A helical minibinder against a Burkholderiales UPF0102 protein

The starting design is a 73-residue helical minibinder, modelled with its second and third helices lying against the UPF0102 protein BURKHO8Y_240212 from Burkholderiales. All structures and binding outcomes here come from computation, and none has been measured.

Target sequence: MSKSLGDAFEAHALHYLERQRMRLVARNVRCRGGEIDLVMMDERGALVFVEVRARKGRGFADAATSIGVTKRERLVRAAQHYLATWRGALPACRFDVIAFDAGRIRWLPDAFRADES

Starting design: MSNEEMLKEIEKILKKFKQKKFLETYNELREYVEENPDMPEEVLRGLIINVIKVIIKKTKDPEIKEELKKLLQ

Co-folded model of the target and the binder:
Amino acid sequence: MSKSLGDAFEAHALHYLERQRMRLVARNVRCRGGEIDLVMMDERGALVFVEVRARKGRGFADAATSIGVTKRERLVRAAQHYLATWRGALPACRFDVIAFDAGRIRWLPDAFRADES
Amino acid sequence: MSNEEMLKEIEKILKKFKQKKFLETYNELREYVEENPDMPEEVLRGLIINVIKVIIKKTKDPEIKEELKKLLQ
Repeated sequence: MSKSLGDAFEAHALHYLERQRMRLVARNVRCRGGEIDLVMMDERGALVFVEVRARKGRGFADAATSIGVTKRERLVRAAQHYLATWRGALPACRFDVIAFDAGRIRWLPDAFRADES
Repeated sequence: MSNEEMLKEIEKILKKFKQKKFLETYNELREYVEENPDMPEEVLRGLIINVIKVIIKKTKDPEIKEELKKLLQ
């Protein structure tokens, strides 16, 4: 998928999450070996690292498991780098996935945990 | 303007200005639409608008910007 089309899906996911009363904190956070599409804050003050996915899913199990170990590691690395510069009390954090499955948006809150091995 | 009419206007503008890279983006969107025929029209409209906005942000050609902005009005 081209970067331009990916940006369009990302913008749609952002608008969707804003309708769920979340606030944008940062986008396209990059570090060496990692990247986060969206960093959001939920109504409870939790920091939410969001991965946006926009190609064919193969159903529920594929959506939940289609983030491979390497991609999870890259997401965690980028989140750790982002949090290393965080000033003040560290908020609760989680990783969410927004998937466009068969043209329909699916929000998978708490899709995986950084400390899960 | 219908989603199909909007898509045709985007293609026309991009071909008029020989925008090969953005036409690749357009063709990818078309493929996604063809692969997902049950996509809600409001989701498709949002994606079309977002593609227009991405191209407007990236292009340095003011004529392309103005033509695409007309589609958002």

From the binder's second helix, Thr25, Glu28 and Leu29 gather around the target's N-terminus and Leu5, with Glu28 hydrogen bonding to target Ser2, while Tyr32 rests against target Phe9 and Gly103. The following binder loop, through Asn36, Asp38, Met39 and Pro40, meets the target from Ala102 to Arg104. The third helix lays Leu47, Asn50, Val54 and Lys58 along the target's N-terminal helix. Each step modifies the best design so far, called the reference, and is compared with it.

Step 1 combines E35D, N50A and K65R, and the variant is a far poorer predicted binder, with no reliable placement on the target. Binder Asn50 hydrogen bonds to the backbone of target Ala8 and touches Ala11, and alanine cannot make that bond. Binder Glu35 only grazes target Lys56, and Lys65, in the fourth helix, has no consistent partner. The lost bond is a plausible cause, but the three substitutions cannot be separated.

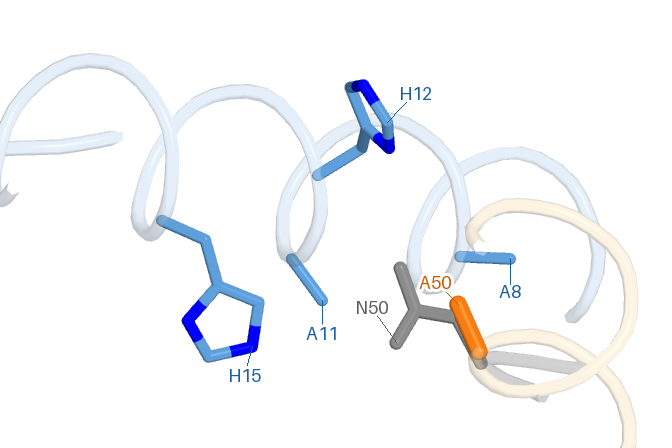
N50A overlaid on the reference pose near target Ala8, Ala11 and His12, with the old side chain gray, the new one orange and target residues blue. Only one of the repeated predictions is pictured each time, with dashes for its possible hydrogen bonds; the text goes by what most predictions agree on, which may be fewer bonds.

Step 2, L29K, scores far below the reference in the prediction. Binder Leu29 makes a nonpolar contact with target Leu5, and with lysine there the model finds no dependable binding mode. Burying a charge against a leucine is costly, which probably explains the result.

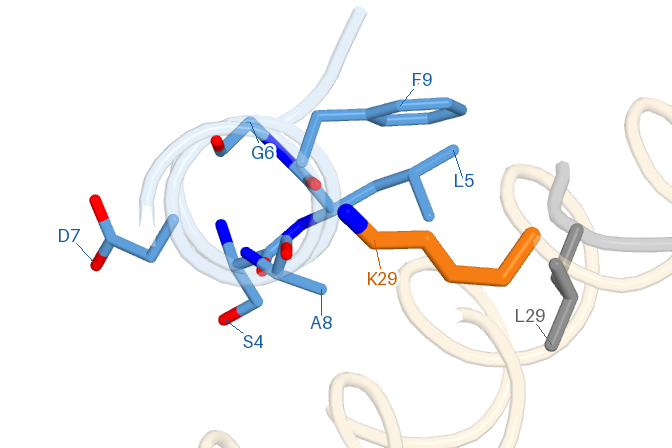
L29K overlaid on the reference pose, beside target Leu5, Ala8 and Phe9.

With G46Y in step 3, the modelled interaction gets weaker. Gly46, in the binder's third helix, hardly reaches target His12, whereas tyrosine lies against both His12 and His15. Binder Leu47 and Val54 also pick up target Ala8, but Asn50 loses its hydrogen bond to that residue's backbone. The ring may shift the helix enough to cost more than the added contact repays.

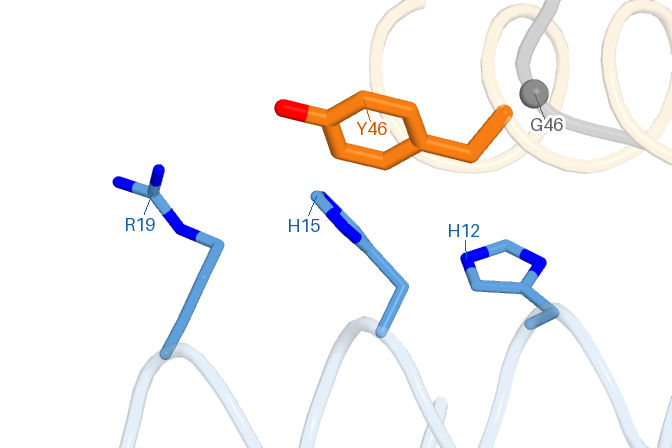
G46Y with target His12, His15 and Arg19.

Step 4 tries E35R alone and yields a much poorer predicted binder, without a convincing pose. Glu35, late in the binder's second helix, has little direct contact to lose. However, it faces the target's basic loop around Arg55 and Lys56, so reversing its charge probably introduces repulsion.

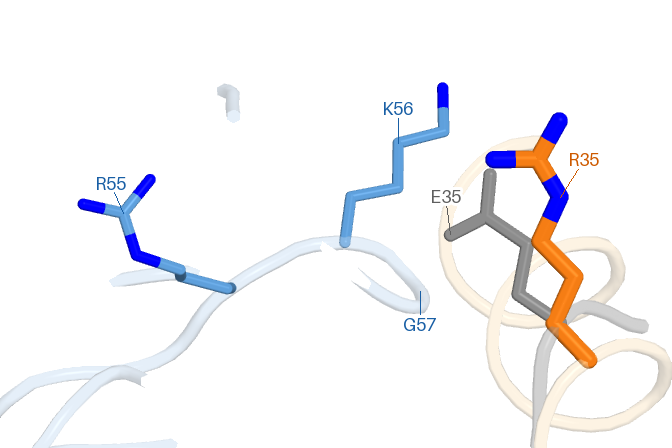
E35R with target Arg55, Lys56 and Gly57.

K58E, in step 5, leaves the modelled interaction about the same. Binder Lys58 hydrogen bonds to target Ser4 and forms a salt bridge with Asp7. Glutamate keeps the hydrogen bond but sets a negative charge near the aspartate. The salt bridge seems to contribute little, perhaps because water screens charges at this end of the interface. The reference keeps its lysine.

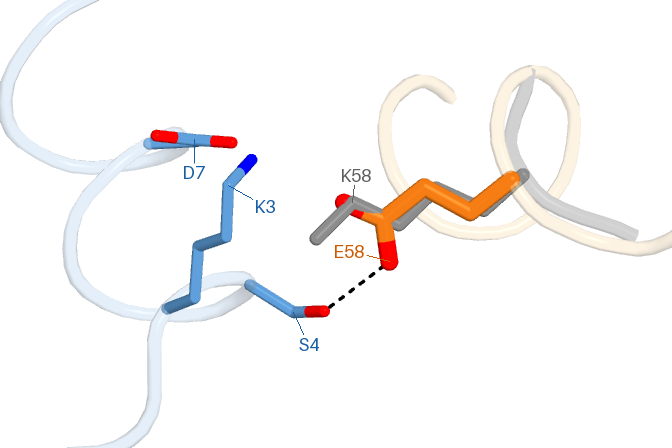
K58E with target Lys3, Ser4 and Asp7.

In step 6, E28R scores far below the reference, and the predicted complex becomes unreliable. Binder Glu28 sits against target Met1 and Ser2, hydrogen bonding to both the backbone and side chain of the serine. A carboxylate suits the start of a helix, where backbone NH groups are exposed. Arginine's side chain donates hydrogen bonds instead of accepting them, so it is unlikely to fill that role.

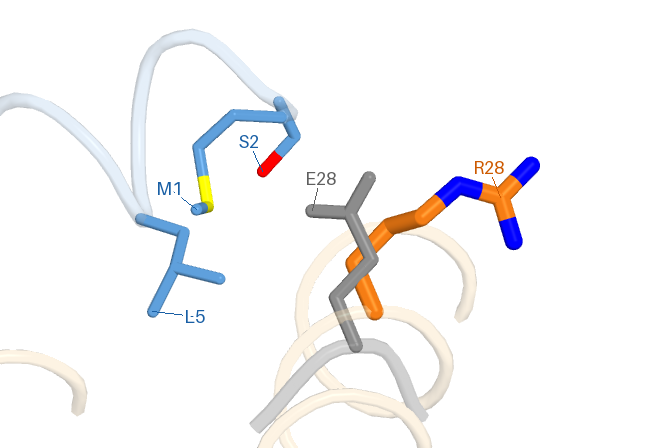
E28R with target Met1, Ser2 and Leu5.

Step 7 introduces I13V, which gives a better predicted binder. The position lies in the binder's first helix, and neither residue makes lasting contact with the target, so the interface offers no explanation. A small adjustment within the helical bundle is possible. This variant becomes the reference.

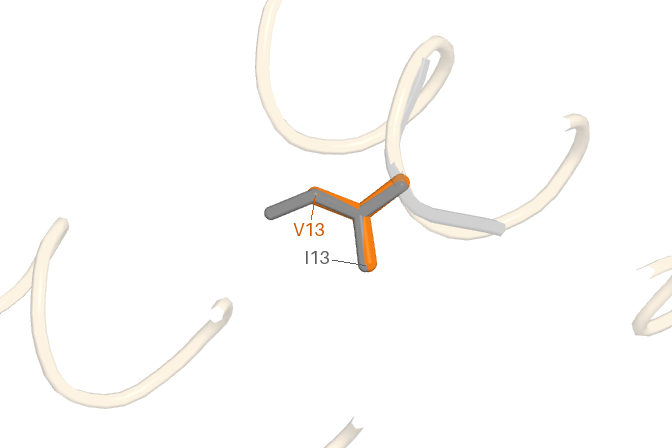
I13V, with no target residue close enough to be drawn.

Step 8 brings together E28F, N36L and V43I, and the modelled interaction gets far weaker, leaving no trustworthy pose. In the reference, binder Asn36 touches target Ala102 and Gly103, and Val43 touches His12. Phenylalanine at binder position 28 cannot reproduce glutamate's hydrogen bonding to target Ser2. That loss would agree with step 6, although the other substitutions may contribute.

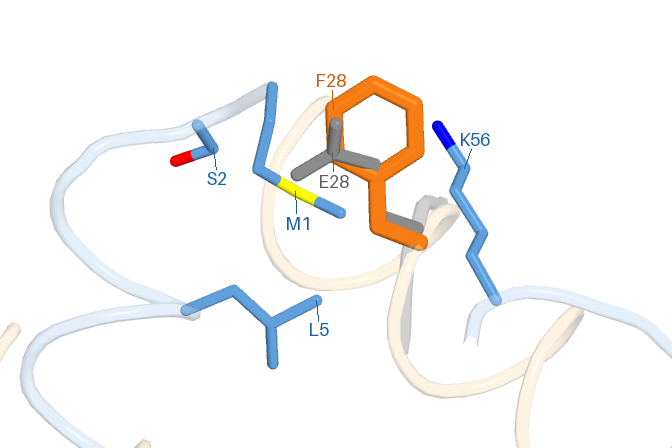
E28F with target Met1, Ser2, Leu5 and Lys56.

E28R, Y32N and L47K, made together in step 9, produce a far poorer predicted binder that the model cannot place with confidence. Binder Tyr32 contacts target Phe9, Arg55 and Gly103, and Leu47 also leans on Phe9, so that ring's nonpolar partners are exchanged for polar ones. Since E28R was very damaging alone, the separate cost of the others is unknown.

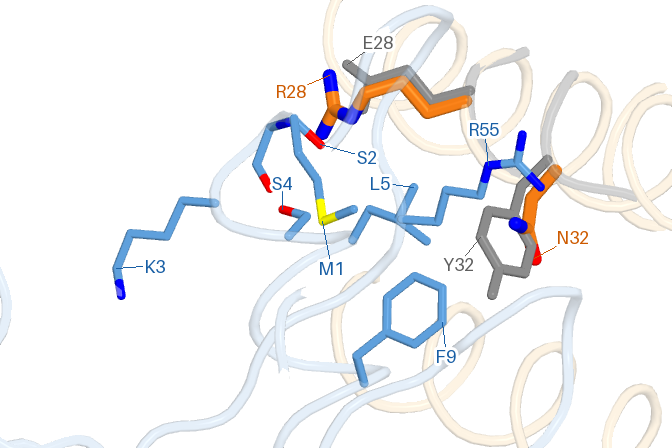
Y32N and E28R overlaid on the reference pose, near target Ser2, Leu5, Phe9 and Arg55.

Step 10, N50Q, scores below the reference. The longer glutamine keeps contact with target Ala8 and Ala11 and reaches His12, but gives up the hydrogen bond to the Ala8 backbone. Binder Val43 gains target Ile105, and Val54 gains Ala8. In this setting, the extra contact apparently does not make up for the bond.

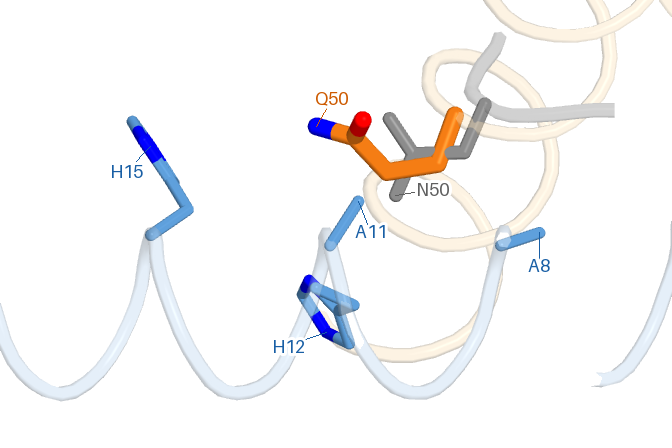
N50Q with target Ala8, Ala11, His12 and His15.

When step 11 makes Y32S, the modelled interaction gets much weaker and no clear binding mode remains. Serine keeps a hydroxyl but is too short to span target Phe9, Arg55 and Gly103 as the tyrosine does. This single substitution suggests that the ring at binder position 32 is a main support of the interface.

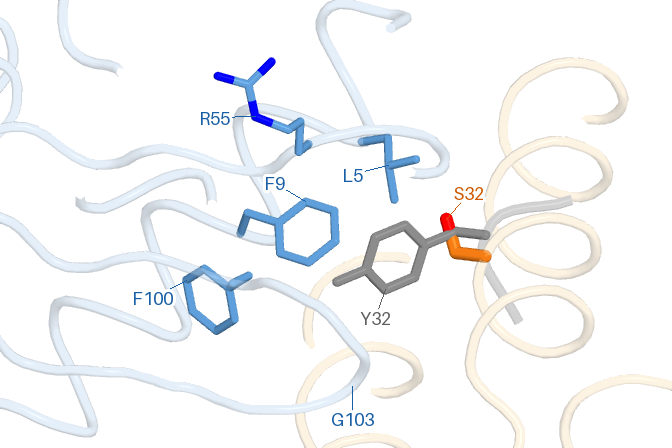
Y32S with target Phe9, Arg55, Phe100 and Gly103.

L29F, in step 12, makes a better predicted binder. Phenylalanine retains the leucine's contact with target Leu5, and binder Val54 gains target Ala8. The larger nonpolar side chain may fill the space more completely, which fits the poor showing of lysine here. L29F joins I13V in the reference.

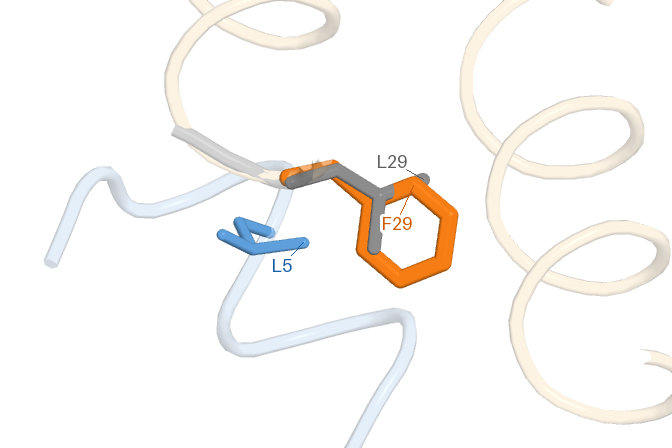
L29F beside target Leu5.

Step 13 makes E35K, and the variant scores below the reference. The binder's glutamate only skims target Gly57, the lysine only skims Lys56, and binder Glu28 loses some close contact with target Ser2. As with arginine, a positive charge facing this basic loop is the likely problem, though the predicted penalty is smaller here.

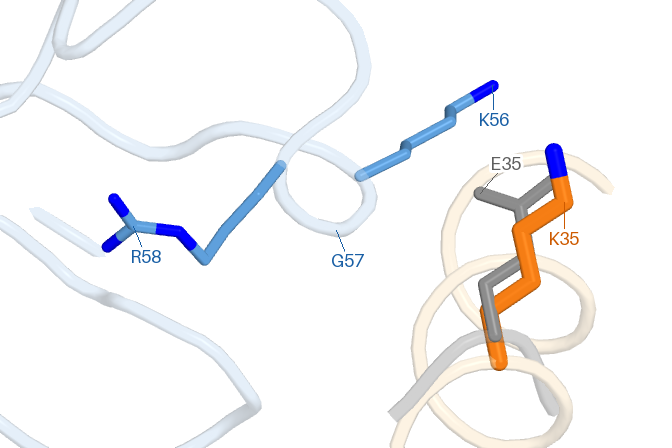
E35K with target Lys56, Gly57 and Arg58.

In step 14, Y32W, M39I and N50A together make the modelled interaction far weaker. The tryptophan keeps target Phe9 and adds Phe100, which binder Leu47 now also touches, and Ile39 meets target Gly103 as methionine did. Ala50 still touches target Ala8 but loses the backbone hydrogen bond and Ala11, while binder Asn36 leaves target Ala102. Either the bulkier ring or the shortened residue 50 could be responsible, and no substitution is isolated.

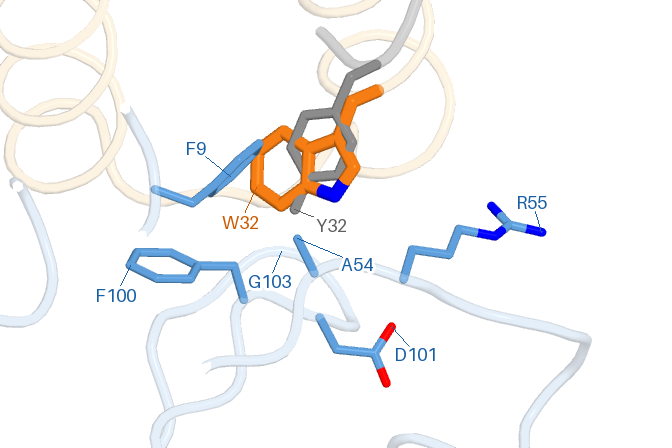
Y32W with target Phe9, Arg55, Phe100 and Gly103.

Step 15 combines M39I, P40D and N50Q, and it scores above the reference. Binder Pro40 simply rests against target Arg104, whereas Asp40 forms a salt bridge with it and a backbone-to-backbone hydrogen bond with Gly103. Unlike proline, aspartate has a backbone NH to offer. Ile39 stays against target Gly103, and Gln50 again trades the Ala8 hydrogen bond for contact with His12. Binder Glu35 now lies against target Lys56, and Val43 against Phe100 and Ile105. Because N50Q alone was unfavorable earlier, the loop's new bonds are an attractive explanation, but P40D is never tested alone. All three substitutions are carried forward.

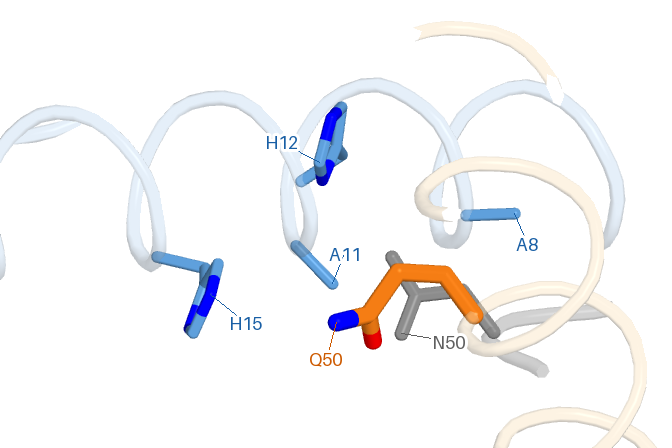
N50Q with target Ala8, Ala11, His12 and His15.

Y32K, D40P and G46D, in step 16, give a far poorer predicted binder with no credible pose. Lysine replaces the ring lying against target Phe9 and Lys56, proline removes the bonds to target Gly103 and Arg104, and aspartate adds bulk and charge near target His12. Each could hurt, and losing binder Tyr32 would fit step 11.

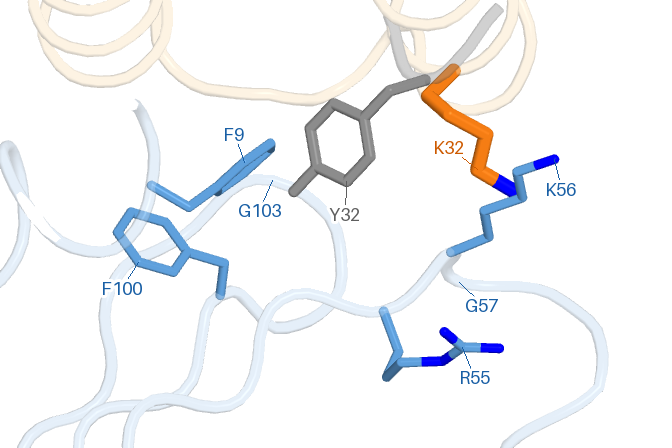
Y32K overlaid on the reference pose, near target Phe9, Arg55 and Lys56.

Step 17, V51I, scores about level with the reference. Val51, in the binder's third helix, only brushes target Leu5 and Ala8, while isoleucine makes fuller contact with Leu5. That brings no clear predicted benefit, so valine stays.

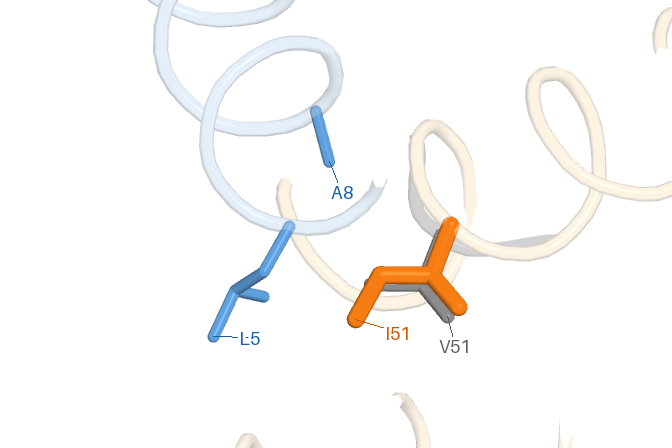
V51I with target Leu5 and Ala8.

The best design overall is the one from step 15, carrying I13V, L29F, M39I, P40D and N50Q. It is a far better predicted binder than the start, and its interface is modelled with confidence.

Final design: MSNEEMLKEIEKVLKKFKQKKFLETYNEFREYVEENPDIDEEVLRGLIIQVIKVIIKKTKDPEIKEELKKLLQ

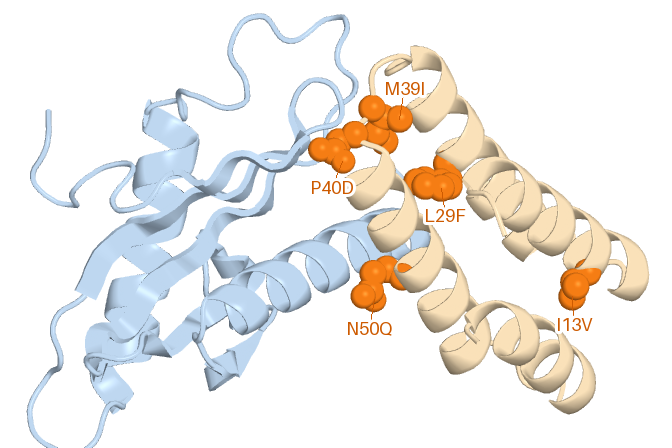
The final complex, with the target pale blue, the binder pale orange and side chains that differ from the start as orange spheres.

The predictions favor a binder that covers the nonpolar face of the target's N-terminal helix and adds polar anchors around it. Target Leu5 wants a large hydrophobic partner at binder position 29, with phenylalanine ahead of leucine. Target Phe9 is covered by binder Tyr32 and Leu47, with the tyrosine the better established requirement, and binder Val43 extends that patch to target Phe100 and Ile105. Glutamate at binder position 28 is favored for hydrogen bonding to target Ser2. Aspartate at binder position 40 suits target Gly103 and Arg104, though the evidence comes only from combined substitutions. Binder position 50 carries an amide in every reference, with glutamine coming out ahead only alongside the loop changes.

The predictions argue against positive charge at binder positions 28, 29 and 35, against shrinking Tyr32, and against a bulky ring at position 46. Binder positions 51 and 58 tolerate the substitutions tried, and additional contact alone does not reliably make a better predicted binder.